Interviewer: The target is a bacterial DUF86 domain-containing protein: MPELDVKRLKRYCLTIQENIEDICYLLSEYSDQELLGKRYLLKSLKYSLVEVAEAMANTLQHMLAKLKGEAAESYLEVAEKARRAELMDVELLGRLLFFFKFRNLLIHRYWEIDDKRLLKETRKGYRDFQVFVNKINELLEKR

The starting antibody Fv, numbered sequentially along each chain, is: VH: EVQLVESGGGLVQPGGSLRLSCAASEFKFEHSSMSWVRQAPGKGLEWVSVIGVLGGTYYADSVKGRFTISRDSSKNTLYLQMNSLRAEDTAVYYCARRILSRPSFYWGQGTLVTVSS VL: DIQMTQPPSPLFASVGDRVTITCRASQSTFFYLAWYQQKPGKAPKLLIYKASFLASGVPSRFSGSGSETEFTLTISSLQPDDFATYYCQQYGLNEYTFGQGTKVEIK

Structure prediction before any mutation:
């Protein structure tokens, strides 16, 4: 069996899960108008999305290194290599590639993202964060 | 102020079924992980089941296959369907709100289930 | 399942004592460990979450420490209201296992 660091992967999953709870709270307790009108709420949402992206990337990088002997130099590369290596469901990994591109826009927020698009894309895609956690947990329970 | 109110307990024969309800005020269940925890008379706390914010369900081994946790977002109510009840299921059943940063911050008052001939 | 082990009941103490209750997990829980207080006929009350954070409204004489597999609840100066049963709970992914409880009784 490949030597995955179970404790590390559990830590990443817990980080993702905490941020899923925060995202769910923000999206459910506030309308889009309220979120767009309160800068600190949007910053909280953006921070949670960045944390999820980082934990997912770290998870995939670890899996690539341990299961395939590969390295990646960027978020986009890690998602692309994970998809080619079929580390998990290919359609999920394809949507995560899109999410990693979106995360890059959040980091460079001066030019490329508006907050309405932020909310639209988050509402469409945040359930995939739970699917990702579930897949990793399934892998960890087989060990 | 958040309030959780359990109901649906009572006396039931072994092999019987019962459905517990937990109604919430001041928050929506679809934004929270919710759980059932039980306490047999004179005994400690035992977790029973949890439903995650996005609907994943998990069960203790002692109830797996017999109990089903669910929620109805339109009624803001958590359920525990208990089938094939046994004497060892006799307990006060609590519902609790679970948040990873503040687990089970809110507890209900409990509802008693007695499984006896 | 992760097993959570506490000292056997009862733990005898006097008002003013420093009381410590340990909790050991069979596997790492990182910091996802809570402490509860329960009095007869009442629902449990959260004292500590994430191993060391004090819940709202809980007196500062309560504190928690530890990580991974070893955790401690401390009552710095026991008050009459503190005679109760204390439970630890791990609450990581998927399972929320409790310790068996430790009852603090008057010496």

Where is the site?

Designer: On a helical target surface, around Lys7 to Ser28 and Arg123 to Glu141. All structures and binding changes here are computed, not measured in a lab.

Interviewer: Light-chain N94L replaces a CDR-L3 asparagine grazing target Asn137 and Glu141. Is this mutant a better binder?

Designer: No, it is predicted to be poorer. Leucine makes no lasting contact, perhaps because it cannot hydrogen-bond with these polar neighbours.

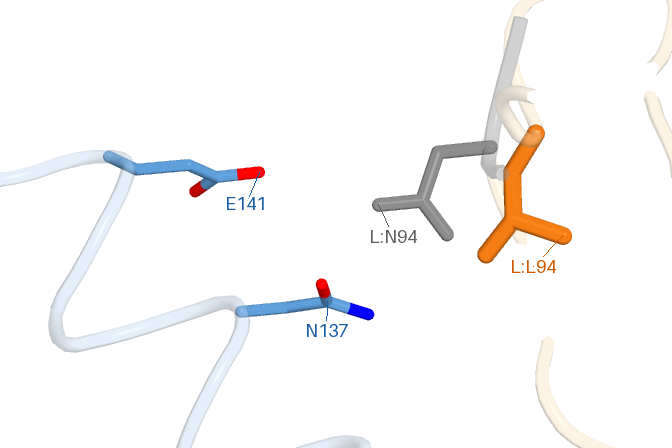
Light-chain N94L near Asn137 and Glu141, with the old side chain gray, the new orange and target residues blue. These views use one predicted model apiece and draw its polar contacts as dashes; the text counts only contacts that most of the models share.

Interviewer: Take heavy-chain L100H with light-chain Y32W. The CDR-H3 leucine contacts target Gln17, Glu18 and Glu21; the CDR-L1 tyrosine touches Leu14 and hydrogen-bonds to Glu18. What is the impact?

Designer: Predicted binding strength decreases sharply. No reliable pose emerges, so neither change can be singled out.

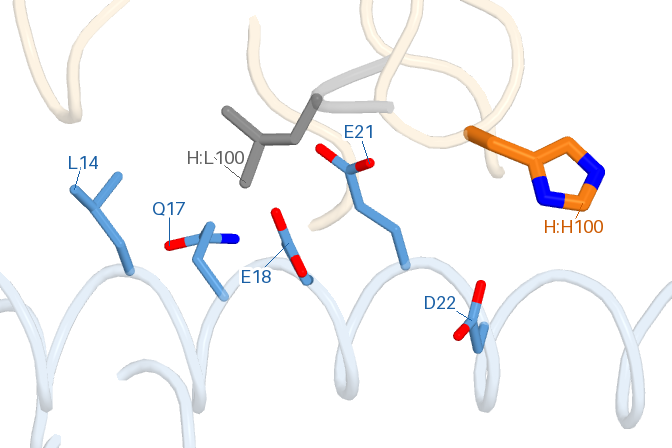
Heavy-chain L100H, overlaid on the parent pose, near target Gln17, Glu18 and Glu21.

Interviewer: Heavy-chain F29L and light-chain L93H replace loop residues without steady target contacts. Does the binder attach better?

Designer: No, about as before in the prediction, so the parent sequence stays. The histidine reaches target Lys10, with no evident benefit.

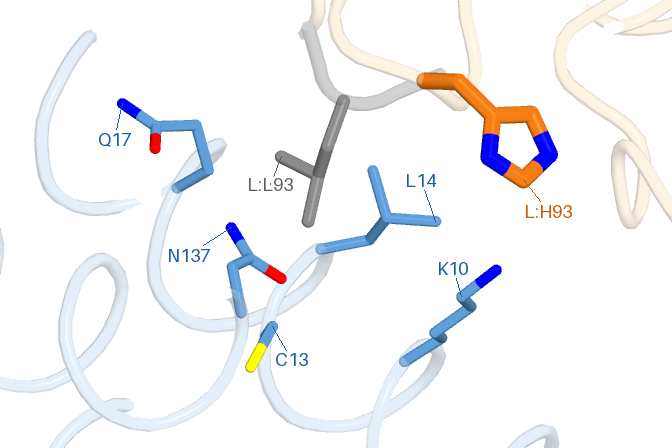
Light-chain L93H near target Lys10, Cys13 and Leu14.

Interviewer: Heavy-chain I99F replaces a CDR-H3 isoleucine brushing target Glu21. Is it worse?

Designer: No, it is predicted to be better, and becomes the parent sequence. Phenylalanine still only brushes Glu21, but heavy-chain Leu54 gains contact with target Tyr126, suggesting an indirect effect.

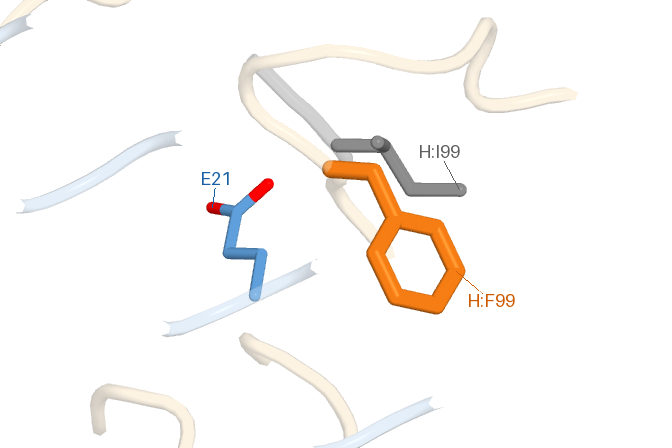
Heavy-chain I99F beside target Glu21.

Interviewer: Heavy-chain H31Y alters a CDR-H1 contact with target Ser28, while light-chain Y32Q replaces the tyrosine on Leu14 and Glu18. A better binder?

Designer: No, a far poorer one in the prediction, without a trustworthy pose. Losing the light-chain tyrosine's packing and hydrogen bond may be responsible.

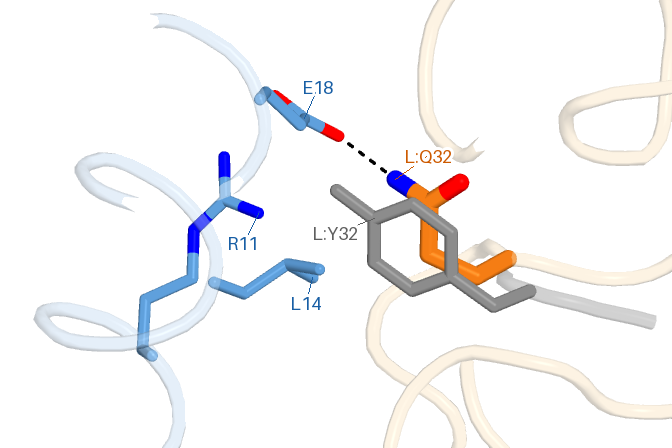
Light-chain Y32Q near target Arg11, Leu14 and Glu18.

Interviewer: What about heavy-chain L54R with light-chain L93I? The first leucine, in CDR-H2, meets target Ile20, Cys24, Tyr126, Arg127 and Gln130; the second now meets Cys13, Leu14 and Gln17.

Designer: Computed binding strength falls steeply, and the pose is uncertain. A long, positive arginine may be unwelcome beside target Arg127, though the isoleucine could contribute.

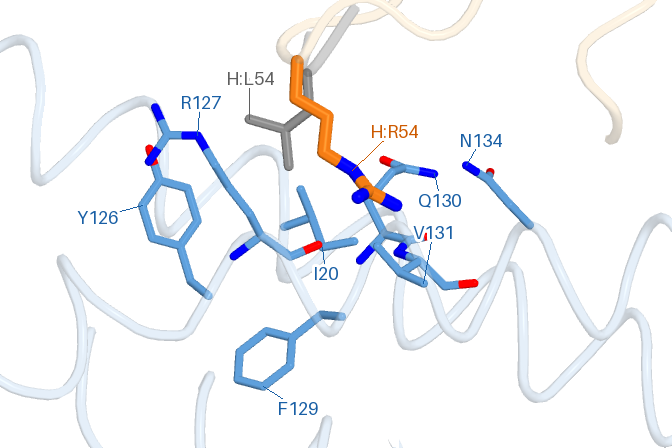
Heavy-chain L54R, overlaid on the parent pose, near target Tyr126, Arg127 and Gln130.

Interviewer: Heavy-chain L54A shrinks that same leucine, and G52D replaces a nearby glycine with no steady contact. Does it attach better?

Designer: Yes, it is predicted to, and both changes carry forward. Alanine and aspartate touch target Gln130, and the aspartate hydrogen-bonds to Asn134. Heavy-chain Glu30 gains a salt bridge to target Arg127, while heavy-chain His31 and Val53 gain hydrogen bonds. Together, the changes may let the loops settle differently.

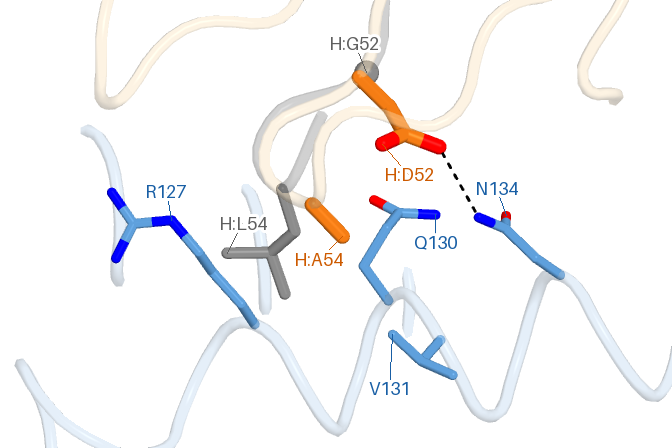
Heavy-chain L54A and G52D, with the old binder overlaid on the new pose, near target Arg127, Gln130 and Asn134.

Interviewer: Now heavy-chain H31Y comes with light-chain T29D. The histidine touches target Leu27 and Ser28 and hydrogen-bonds to Tyr126; the CDR-L1 threonine has no steady partner. Is this worse?

Designer: No, it is modelled as better, giving a new parent sequence. Tyrosine adds packing on target Cys24 and hydrogen-bonds to Arg123, while aspartate forms a salt bridge with Lys10. Either could outweigh the lost light-chain bonds from Gln27 to target Lys10 and Glu68 to target Lys7.

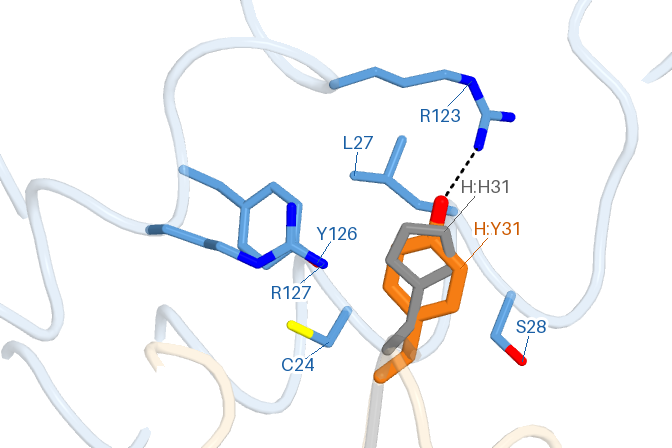
Heavy-chain H31Y near target Cys24, Leu27, Arg123 and Tyr126.

Interviewer: Consider heavy-chain V53K and S101K. The valine rests on target Cys24, Tyr126 and Gln130, its backbone bonding to Arg127; the serine touches Glu18, its backbone bonding to Glu21. A better binder?

Designer: No, predicted binding is much poorer. Lysine at 101 adds a salt bridge to target Asp22, but lysine at 53 touches only Ile20 and Cys24. Losing valine's other contacts probably costs more.

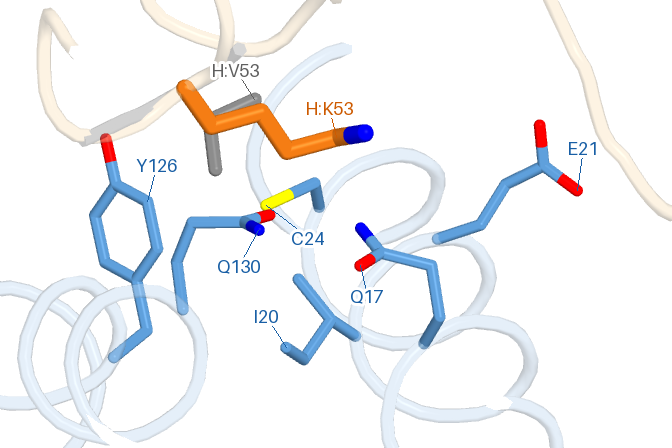
Heavy-chain V53K near target Ile20, Cys24, Tyr126 and Gln130.

Interviewer: Heavy-chain V53A trims that valine, and light-chain F30W enlarges a ring lying against target Lys7 and Arg11. What is the effect?

Designer: Expected binding strength decreases. Tryptophan adds target Lys10, but alanine only skims Arg127 and Gln130, again suggesting that valine's fit matters.

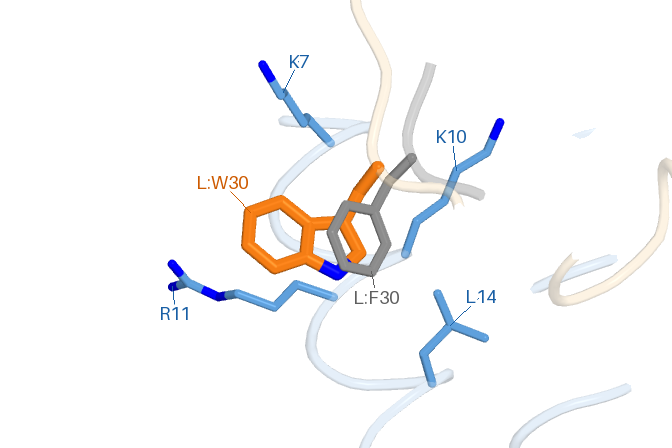
Light-chain F30W near target Lys7, Lys10 and Arg11.

Interviewer: Heavy-chain Y58D replaces a CDR-H2 tyrosine hydrogen-bonded to target Asn134, and F99D the ring brushing Glu21. Does it attach better?

Designer: No, predicted attachment is about the same, and neither is kept. The aspartates sit near like charges, target Glu141 and Glu21, and heavy-chain Val53 loses target Cys24. The contacts don't explain why this is tolerated.

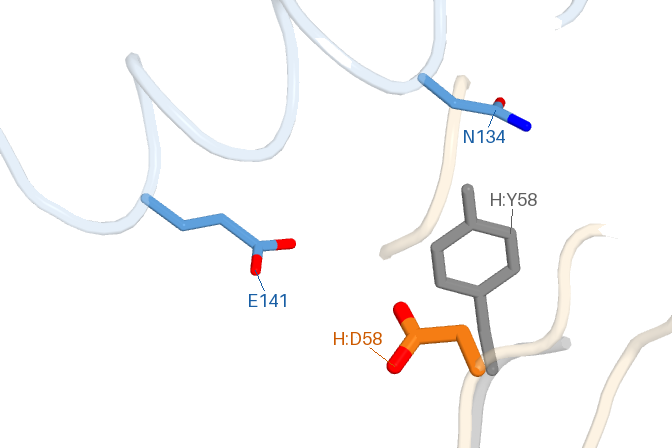
Heavy-chain Y58D near target Asn134 and Glu141.

Interviewer: Heavy-chain Y31D replaces the ring on target Cys24, Leu27, Ser28 and Tyr126, and D52E lengthens the aspartate at Gln130 and Asn134. Is it worse?

Designer: Yes, far worse in the prediction. Glutamate keeps the same partners. Aspartate at 31 forms salt bridges with target Arg123 and Arg127 but loses most of the ring's packing, and heavy-chain Glu30 loses its Arg127 bridge. Charge pairing seemingly cannot replace the ring.

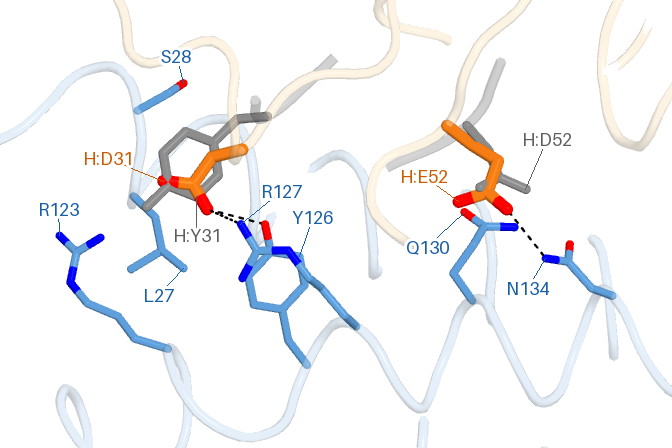
Heavy-chain Y31D and D52E near target Arg123, Arg127, Gln130 and Asn134.

Interviewer: Heavy-chain Y58F removes the hydroxyl from the tyrosine bonded to target Asn134, and S104K replaces a CDR-H3 serine without steady contacts. A better binder?

Designer: Yes, a better one by prediction, and both enter the parent sequence. Phenylalanine lies against Asn134, while lysine finds no steady partner. Heavy-chain Ser101 gains a hydrogen bond to target Glu18, and light-chain Ser28 and Glu68 engage target Lys7, so the benefit may be indirect.

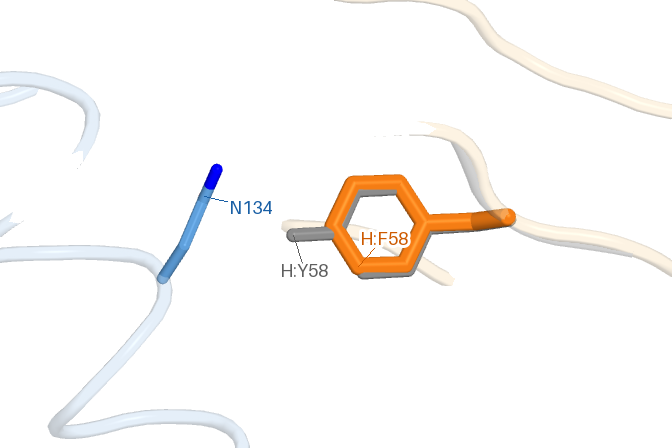
Heavy-chain Y58F beside target Asn134.

Interviewer: Heavy-chain Y31H and A54L restore starting residues. The tyrosine spans target Cys24, Leu27, Ser28 and Tyr126, bonding to Arg123; the alanine touches Arg127 and Gln130. What is the impact?

Designer: Predicted binding strength decreases greatly. Histidine keeps those partners and leucine adds target Val131, while heavy-chain Ser101 loses its hydrogen bond to target Glu18. That hardly explains so large a drop.

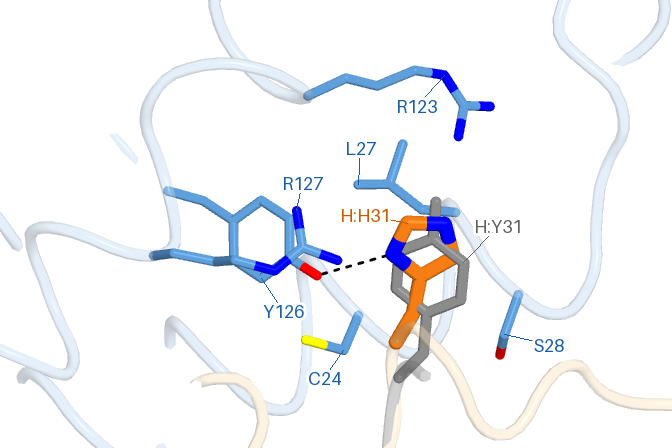
Heavy-chain Y31H near target Cys24, Leu27, Arg123 and Tyr126.

Interviewer: Which design is best overall?

Designer: The one carrying heavy-chain H31Y, G52D, L54A, Y58F, I99F and S104K with light-chain T29D, predicted to bind far better than the start: VH: EVQLVESGGGLVQPGGSLRLSCAASEFKFEYSSMSWVRQAPGKGLEWVSVIDVAGGTFYADSVKGRFTISRDSSKNTLYLQMNSLRAEDTAVYYCARRFLSRPKFYWGQGTLVTVSS VL: DIQMTQPPSPLFASVGDRVTITCRASQSDFFYLAWYQQKPGKAPKLLIYKASFLASGVPSRFSGSGSETEFTLTISSLQPDDFATYYCQQYGLNEYTFGQGTKVEIK

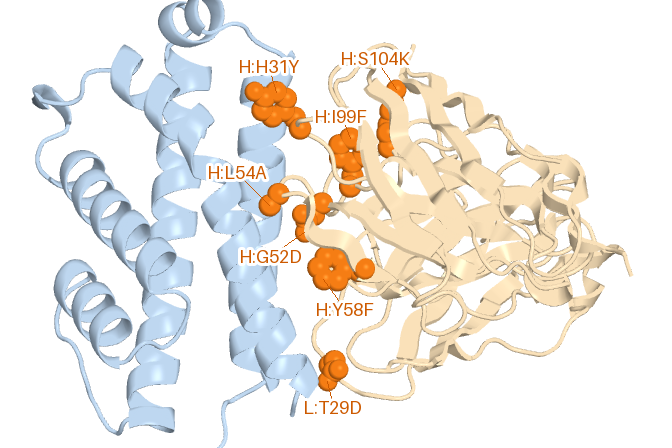
The final complex, with the target pale blue, the binder pale orange and changed side chains as orange spheres.

Interviewer: What does this target want from a binder?

Designer: On the heavy chain, the predictions favor tyrosine at 31 against target Cys24, Leu27 and Tyr126, and a compact Asp52, Val53, Ala54 stretch along target Arg127, Gln130 and Asn134. They also favor phenylalanine at 58 and 99, with Leu100 and Ser101 retained by target Glu18 and Glu21.

On the light chain, they favor aromatic Phe30 and Tyr32 over target Leu14, and polar Asn94 near target Glu141. Opposite charges complete the interface: light-chain Asp29, Glu68 and Lys50 meet target Lys10, Lys7 and Glu18, and heavy-chain Glu30 and Arg102 meet target Arg127 and Asp22.

They disfavor replacing light-chain Tyr32, putting long positive side chains at heavy-chain 53 or 54, and trading packing for salt bridges. Most changes come in pairs, so these individual preferences remain inferences.